# Replacements in a nanobody against MadC

The target is MadC, the malonyl-S-ACP:biotin-protein carboxyltransferase of Malonomonas rubra. Its modelled binding site is a patch of helices, strands and loops that mixes charged and hydrophobic side chains.

Target sequence: AKWTELQDKSFLEATARERAVGIVDEGTFTEFCGPFDKIYSPHLPLMGEAIEYDDGLVAGVGKIGKKPIFVISQEGRFIGGSIGEVSGAKMVKTIQLASDLYEEMVSEKPDLPEEMRPAVVISFETGGVRLHEANAGLLAHAEVMDQIQNCRGRVPIISLIGSRVGCFGGMGFVAAATDVIIMSQFGRLGLTGPEVIEQEMGKDEFDASDRALVYRTTGGKHKYIIGDCNYLAADSIRSFRETTTAVLQKPMEEIETFRRIGSMEKIKEQIELVKLSVSLKPKDSMDVWAHAGNENPESLINMTLDEFLAQAKRLKA

Starting nanobody (VHH, 124 residues): EVQLVESGGGVVQPGRSLRLSCAASGFTFSSYYMHWVRQAPGKGLEWIGYIYHSGRTFYNPSLKSLVTISRDDSTNTLYLQMNSLRAEDTAIYYCAKRTPLYEALTKGRSFDYWGKGTLVTVSS

Folding the sequences together gives this model.
């Protein structure tokens, strides 16, 4: 589809490539297509798994204005967006390239204008680690976390969560470690999948098959209300692009103020909030959503972190 | 304990269809997504696809025109429908339950549950 038509496309229904192309300026996206055809996970051939040149992950670079934007976009249509050895390596390397570019640019111009600072945008769509590559996928999560830490203070990393599969498993942990999280109301973000939460709490406490409950605990509106994401976008590539652009116009110092605190503390907070959400009566949850939802979507996007935390504390009380 | 028992295999002529079943017990089947995997003689394992608890399916792109995965939560049964079978589809077919990702991350490994498999032989 033409770039301008992509802007109106549902972010939920778009492919990973459409999301990647549509987030950056028209005509600027260059996809990384390396010699991955000759580098296989040892588990994929042994498991008889198909090998795709992108391994379910689109990676590349484009621009928003003068700013180089390194894009990572997961494709849930390929093995549920699961992370394997090749896709993990692509993610790690793409983030590393962004930080390397930043270091080159500042070595040439120590007072680099903010408008030229490279950034990373990650569009998540994953249920977790690939079954037959579990150890390799888990290592990739650790390596991605290392690269995110390496970028802190230098290269902003923006998470986009609005795809059909959502962002679950270790990638929920990865998303929490980035600087800014943008979700749509259809996005789902969780450290673990609903089935793991049900297994931990029991079906009577948390029913993973209840879609309304799943959206109340992992969905974009809930996550925005409790402060797990920073911005709520409409379900269109345009809205995610405009929100991303607005965030990236901010100074790096301001972007850093949106960052969530350490992943282990985030895991503990998420588990406690899920427990609270399961215990709430629908009316109590709907009262909080009605209060926040009475504002237009743009005002919800601009709600400060402090306002969210105050509302979340009141909900927990 | 988790148990997965595949059935429906046997000898079938090329071009015919076959439906495999997997009876599950020892866990709340309706709350979990399930996989089908196969292993041809002398070859590695080949992932066929999975089905979410919601019924949404994902397939190996090389096989997606040939297979359909479905589930019946009322009987705790997973199904694999295979059409237009070829000699190269001869394999032992397994159903599998994936270990929750959080456990895999915290323990540094994936815990998989597999059935004993059911043999499908496609032969003239």
């Amino acid at each position: 589809a033409k770039w301008t038509e992509l802007q109106d496309k549902s972010f939920l229904e778009a492919t990973a490539r459409e999301r990647a192309v549509g987030i950056v300026d028209e005509g600027t996206f260059t996809e990384f297509c390396g010699p991955f055809d000759k580098i296989y996970s040892p588990h994929l051939p042994l498991m008889g798994e198909a090998i795709e040149y992108d391994d379910g992950l689109v990676a590349g670079v484009g621009k928003i204005g003068k700013k180089p934007i390194f894009v990572i976009s997961q494709e849930g249509r390929f093995i549920g967006g699961s992370i394997g050895e090749v896709s993990g390596a692509k993610m790690v390397k793409t983030i590393q390239l962004a930080s390397d570019l930043y270091e080159e640019m500042v070595s040439e111009k120590p007072d680099l204008p903010e408008e030229m600072r490279p950034a990373v945008v990650i569009s998540f769509e994953t249920g977790g680690v690939r079954l037959h590559e579990a150890n390799a996928g888990l290592l990739a999560h650790a390596e991605v976390m290392d690269q995110i830490q390496n970028c802190r203070g230098r290269v902003p990393i923006i998470s986009l969560i609005g795809s059909r599969v959502g962002c679950f498993g270790g990638m929920g942990f990865v998303a929490a470690a980035t600087d800014v999280i943008i979700m749509s109301q259809f996005g789902r973000l969780g450290l673990t999948g609903p089935e793991v939460i049900e297994q931990e709490m029991g079906k009577d406490e948390f029913d993973a098959s209840d879609r309304a409950l799943v959206y109340r605990t992992t969905g974009g509106k809930h996550k925005y209300i409790i402060g797990d994401c920073n911005y709520l976008a409409a379900d269109s590539i345009r809205s995610f692009r405009e929100t991303t652009t607005a965030v990236l116009q901010k100074p790096m110092e301001e972007i850093e103020t949106f960052r969530r605190i350490g992943s282990m503390e985030k895991i503990k907070e998420q588990i406690e909030l899920v427990k609270l959400s399961v215990s709430l009566k629908p009316k109590d949850s709907m009262d909080v959503w009605a209060h926040a939802g009475n504002e237009n979507p743009e005002s919800l996007i601009n709600m400060t972190l402090d306002e969210f935390l105050a509302q979340a504390k009141r909900l927990k009380a | 304990e988790v148990q997965l028992v595949e059935s429906g295999g046997g000898v079938v002529q090329p071009g015919r269809s076959l439906r495999l079943s997997c009876a599950a017990s020892g866990f709340t089947f309706s709350s979990y997504y399930m996989h089908w995997v196969r292993q041809a003689p002398g070859k590695g394992l080949e992932w066929i696809g999975y089905i979410y608890h919601s019924g949404r399916t994902f397939y190996n792109p090389s096989l997606k025109s040939l297979v359909t995965i479905s589930r019946d939560d009322s009987t705790n049964t997973l199904y694999l429908q295979m059409n237009s079978l070829r000699a190269e589809d001869t394999a032992i077919y397994y159903c599998a339950k994936r270990t929750p990702l959080y456990e895999a991350l915290t323990k540094g490994r994936s815990f998989d549950y597999w059935g004993k498999g059911t043999l499908v032989t496609v032969s003239s």

Every structure and every effect on binding here is computed, not measured. Numbering runs sequentially along each chain shown and follows no antibody scheme. Each trial makes replacements in the best binder so far, called the reference. The first reference is the starting nanobody, which cannot be placed on the target with confidence.

## Trial 1: Y33W

On this prediction, Y33W in CDR1 would make binding stronger. The nanobody now has a defined pose, with W33 resting against the target's helical D100. The broader ring may offer more surface to settle on, though there are no reliable earlier contacts for comparison. Y33W is carried forward.

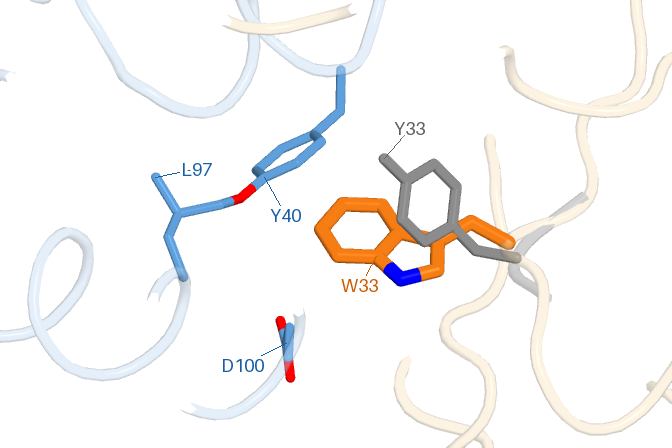
Y33W near target Y40, L97 and D100, with the old binder laid onto the new pose, the old side chain gray, the new one orange and target residues blue. Throughout, dashed lines are the polar contacts of just the one model drawn; the text counts only contacts that most of the models share.

## Trial 2: R98G

In the model, R98G in CDR3 renders the binder stickier toward the target. R98 forms a salt bridge with target E104, whereas glycine makes no lasting contact. The binder repositions, losing the hydrogen bond from its Y32 to target E108 and gaining a salt bridge from its R56 to target D100. Removing the long side chain may allow a better overall fit. R98G joins the reference.

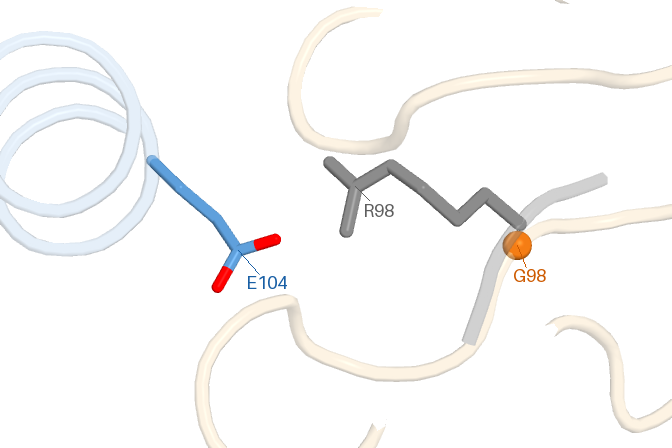
R98G beside target E104.

## Trial 3: S30T+W33Y

In terms of predicted binding, S30T+W33Y in CDR1 is neither a gain nor a loss. Serine and threonine at position 30 both just graze target S107. In an altered pose, position 33 trades tryptophan's contact with target L46 for a tyrosine that lies against and hydrogen-bonds to target D100, while binder Y32 regains its bond to target E108. These exchanges appear to balance, and the reference is unchanged.

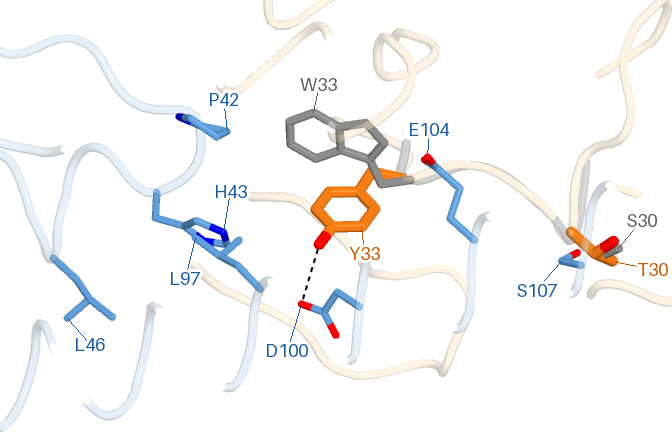
S30T+W33Y with target residues including L46, D100 and S107.

## Trial 4: R56N+L101R

Modelling suggests that, upon R56N+L101R, the binder loses much of its affinity. In the reference, R56 in CDR2 pairs with target D100. Binder L101 in CDR3 nestles against target L97, D100 and L101, and its backbone bonds to target E104. The variant has no reliable pose. Losing a charge pair and putting a charge against leucines could each be costly, but this trial cannot separate them. Neither replacement is kept.

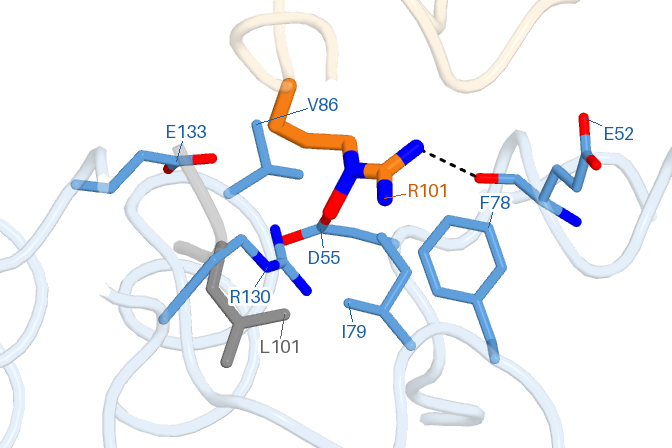
L101R, with the old binder laid onto the new pose, near target E52, D55, F78 and E133.

## Trial 5: W33Y+R56Q

On this prediction, W33Y+R56Q would make binding far weaker. The reference holds target L46 through W33 and target D100 through R56, while the variant finds no convincing placement. Since W33Y is tolerated in trial 3, suspicion falls on R56Q: glutamine can donate hydrogen bonds but has no charge to pair with aspartate. The reference stands.

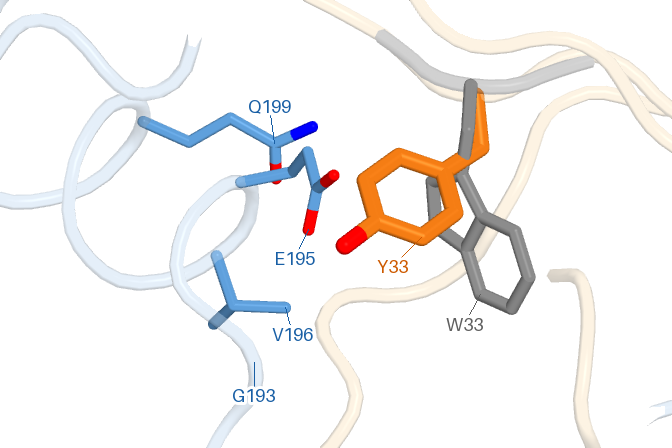
W33Y, with the old binder laid onto the new pose, near target G193, E195, V196 and Q199.

## Trial 6: T28R+S31A+W33Y+G98S

As computed, T28R+S31A+W33Y+G98S renders the binder slightly stickier. In CDR1, where T28 only brushes target E108, the longer R28 lies along target S107 and E108 and bonds to the S107 backbone. A31 gives up serine's hydrogen bonds to those residues. Y33 again exchanges target L46 for a bond to target D100, and S98 in CDR3, like glycine, has no regular partner.

The binder also moves. Its Y32 bonds to target E108 and its Y52 to target E103 and the D100 backbone, while its H53 loses packing against E103. Broader hydrogen bonding along this acidic helix may explain the small gain, but no single replacement can be credited. All four are carried forward.

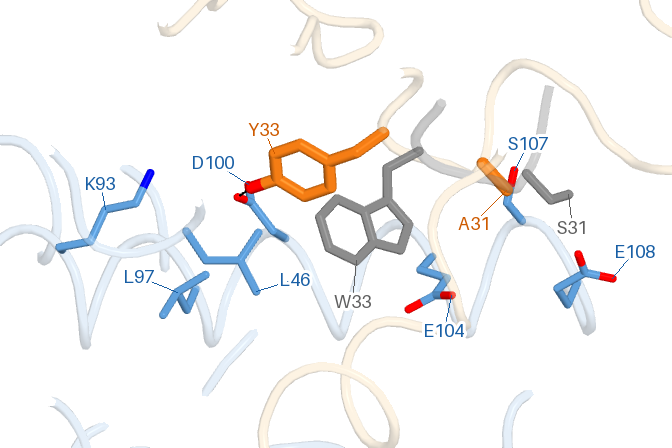
W33Y and S31A with target residues including L46, D100, S107 and E108.

## Trial 7: R28T+A31S+H53Q

In terms of modelled binding, R28T+A31S+H53Q is a large step backward from the reference. Beforehand, R28 grips target S107 and E108, A31 sits lightly beside them, and H53 in CDR2 hydrogen-bonds to target E103. Afterward, no dependable pose remains. Earlier designs dock with T28 and S31, which points toward H53Q, although it is not tested alone. The variant is dropped.

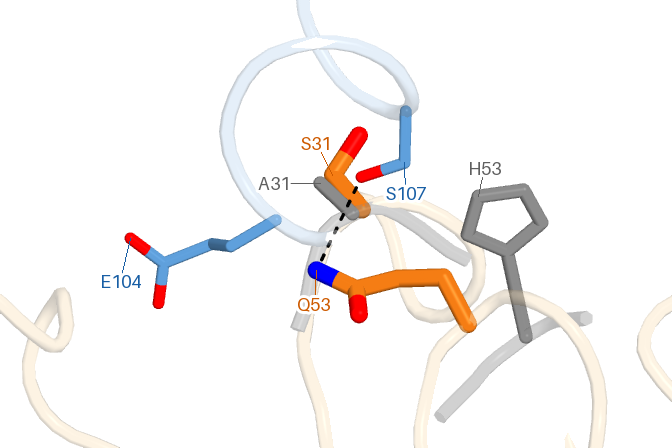
A31S and H53Q, with the old binder laid onto the new pose, near target E104 and S107.

## Trial 8: Y50W

Modelling suggests that, upon Y50W in CDR2, the binder gains a little affinity. Y50 scarcely reaches target K93, whereas W50 leans on target P45 and hydrogen-bonds to its backbone. Tryptophan plausibly suits this spot because it offers both a wide face for the proline ring and an NH for a carbonyl. Y50W joins the reference.

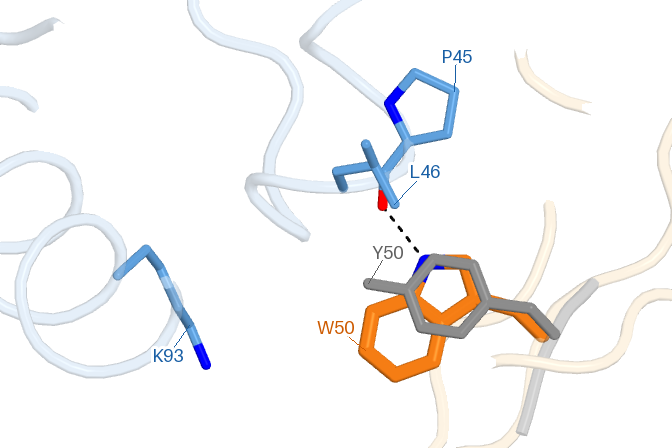
Y50W with target P45, L46 and K93.

## Trial 9: A31S+F58E

On this prediction, A31S+F58E would leave binding about the same. S31 adds a hydrogen bond to target S107. In CDR2, F58 rests against target G48 and E49; E58 keeps the G48 contact and forms a salt bridge with target K93, but lies near the negative charge of E49. Binder P61 also gains contact with E49, and binder K64 pairs with it. Repulsion may offset the new attractions. The reference is retained.

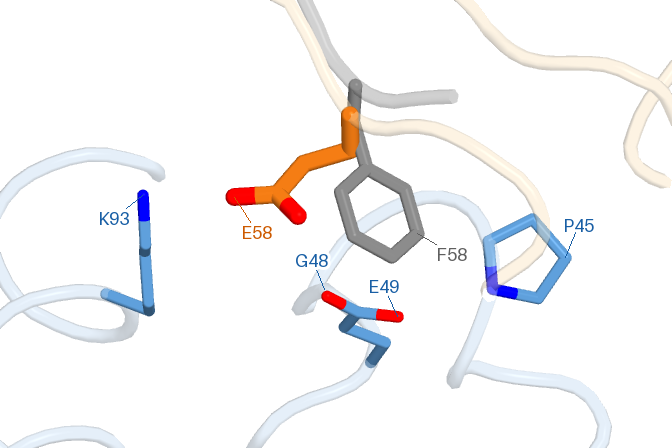
F58E with target P45, G48, E49 and K93.

## Trial 10: A31S+S98H

In the model, A31S+S98H renders the binder no more or less sticky to any clear degree. S31 bonds to target S107, and H98 reaches target L46, which S98 does not. Binder R28 gains a bond to target S107, binder H35 meets target P45, and binder S110 bonds to the backbone of target H43. The contacts do not explain why no gain follows. Neither replacement is kept.

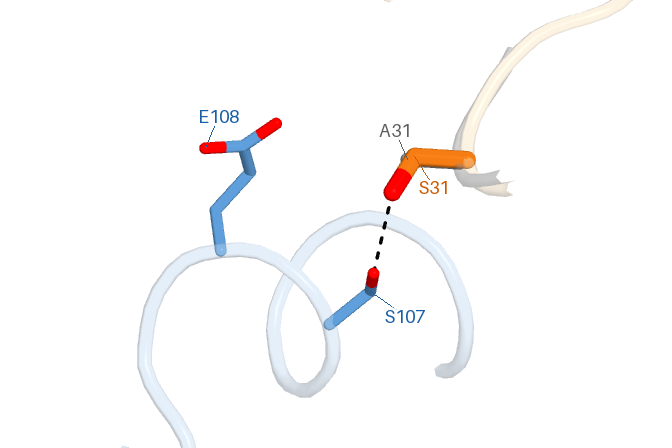
A31S with target S107 and E108.

## Trial 11: A31S

In terms of predicted binding, A31S alone is neither a gain nor a loss. Alanine's faint contacts with target E104, S107 and E108 give way to a hydrogen bond to S107, and binder L105 picks up target L97. Such a bond may do little more than replace one to water. The reference keeps A31.

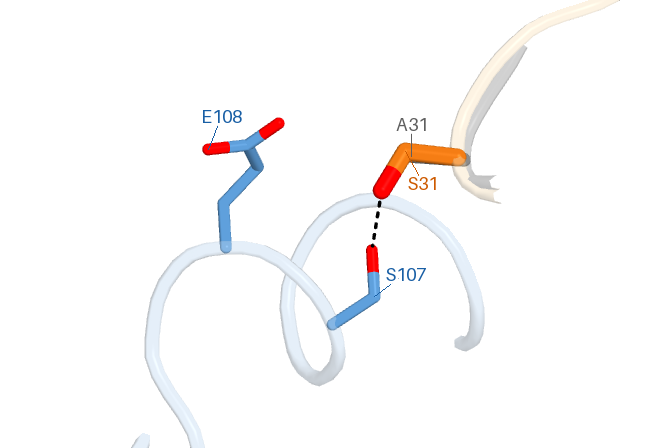
The single replacement A31S beside target S107 and E108.

## Trial 12: Y52K+R56V+F58Y

Modelling suggests that, upon Y52K+R56V+F58Y in CDR2, the binder loses affinity. K52 forms a salt bridge with target D100 but gives up tyrosine's packing there and its bonds to the D100 backbone and target E103. V56 loses arginine's hold on target Q96 and D100, and Y58 comes away from target G48 and E49.

As the binder resettles, its A31 and H53 press closer to the helix, while its R28 loses the target S107 backbone and its L101 loses target L97. A relocated positive charge apparently cannot cover these combined losses. The reference stands.

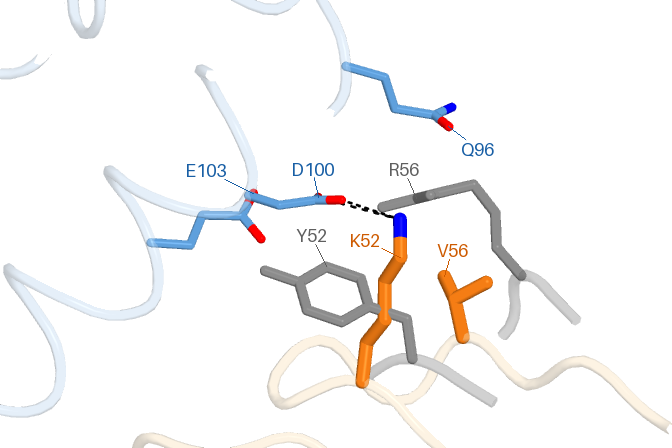
Y52K and R56V with target Q96, D100 and E103.

## Trial 13: F58E

On this prediction, F58E alone would make binding stronger. Phenylalanine's contacts with target G48 and E49 are exchanged for a salt bridge with target K93. Unlike in trial 9, E58 shows no close approach to E49, which may let the charge pair pay off. The contacts do not reveal why adding A31S, neutral by itself, changes that picture. F58E is carried forward.

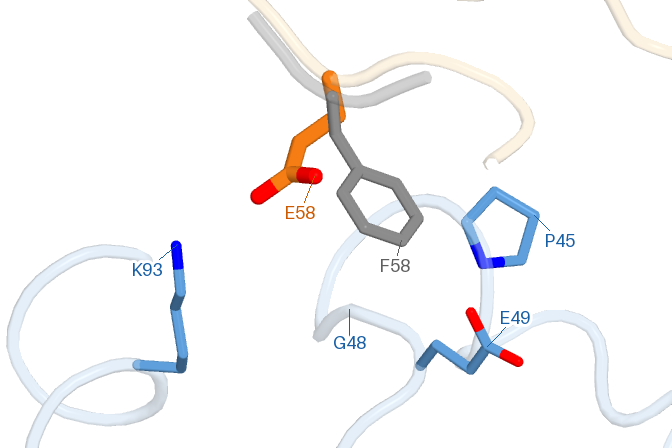
The single replacement F58E among target P45, G48, E49 and K93.

## Trial 14: R56T

As computed, R56T renders the binder far less sticky. R56 lies along target Q96 and pairs with target D100, while the short, neutral threonine holds neither. Binder Y52 also loses D100, binder R28 loses its packing against target E108, and binder E58 ends up near the like charge of target D37. This isolated replacement suggests that R56 anchors the surrounding interface, consistent with trials 4, 5 and 12. The reference keeps R56.

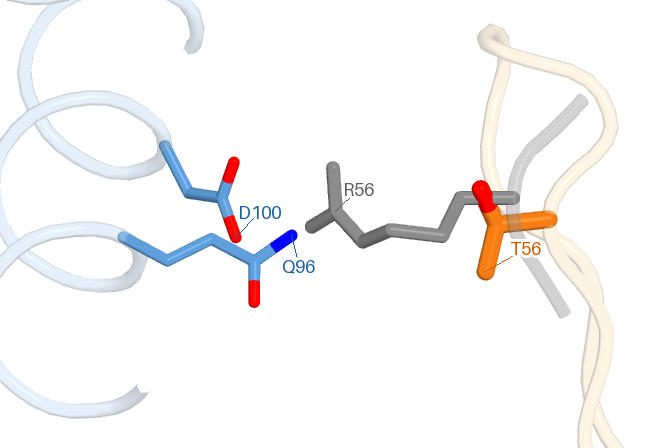
R56T with target Q96 and D100.

## Trial 15: Y32N+L101Q+G108V

In terms of expected binding, Y32N+L101Q+G108V is a large step backward. In the reference, Y32 in CDR1 rests against target E104 and bonds to target E108. In CDR3, binder L101 covers target L97 and L101, and G108 skims target P42. The variant cannot be docked with confidence. A polar residue at binder position 101 again accompanies a lost pose, but the missing ring at 32 or added bulk at 108 could also be responsible. None is kept.

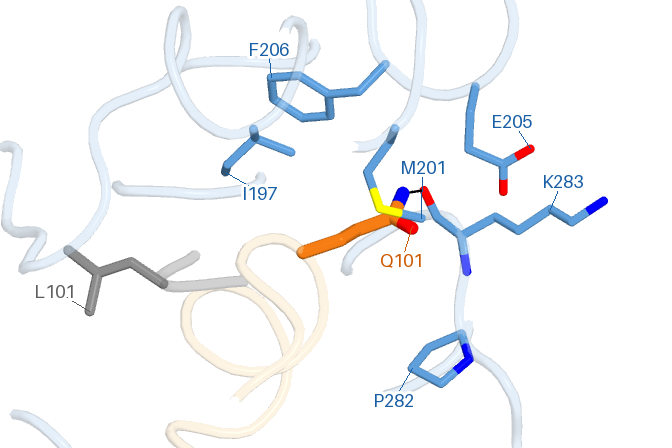
L101Q, with the old binder laid onto the new pose, near target I197, M201, E205 and F206.

## The best design

The best design is the reference from trial 13, which carries T28R+S31A+Y50W+F58E+R98S, with position 33 back at tyrosine. It is predicted to bind far better than the start, and its interface is modelled with moderate confidence.

Final sequence: EVQLVESGGGVVQPGRSLRLSCAASGFRFSAYYMHWVRQAPGKGLEWIGWIYHSGRTEYNPSLKSLVTISRDDSTNTLYLQMNSLRAEDTAIYYCAKSTPLYEALTKGRSFDYWGKGTLVTVSS

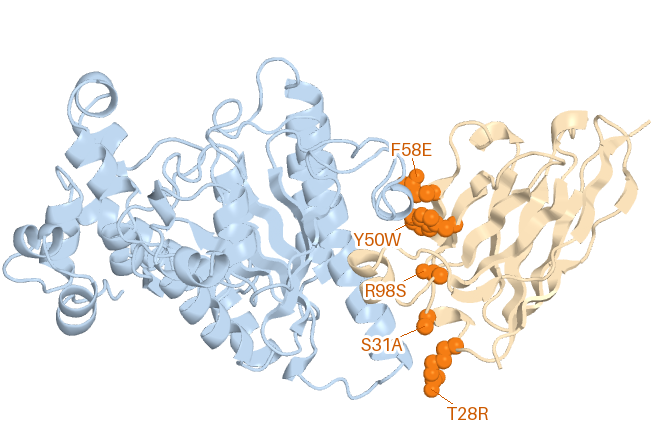
The whole final complex, with the target pale blue, the binder pale orange and side chains that differ from the start as orange spheres.

## What this target wants from a binder

The predictions favor positive charge and hydrogen-bond donors along the target's acidic helix. The clearest case is binder R56 against target D100, since every variant lacking that arginine fares worse. Binder Y33 and Y52 also engage D100, Y52 and H53 bond to target E103, and Y32 and R28 meet target E108, the latter through a salt bridge in the final model. Beside this helix, single replacements support glutamate at binder position 58 for target K93 and, more slightly, tryptophan at 50 for target P45.

The modelled hydrophobic contacts come mainly from CDR3. Binder L101 sits on target L97 and L101, binder Y102 on target V61, K63, P68 and L101, and binder L105 on target F32 and F70. Y102 and L105 are never varied, so their value is inferred from the structure alone.

Binder position 31 accepts alanine or serine, and 33 accepts either tyrosine or tryptophan once R98 is gone. The predictions disfavor arginine at 98 and the neutral residues tried at 56. Less certainly, because they appear only in combinations, they argue against polar residues at 101 and against removing the rings at 32, 52 and 53.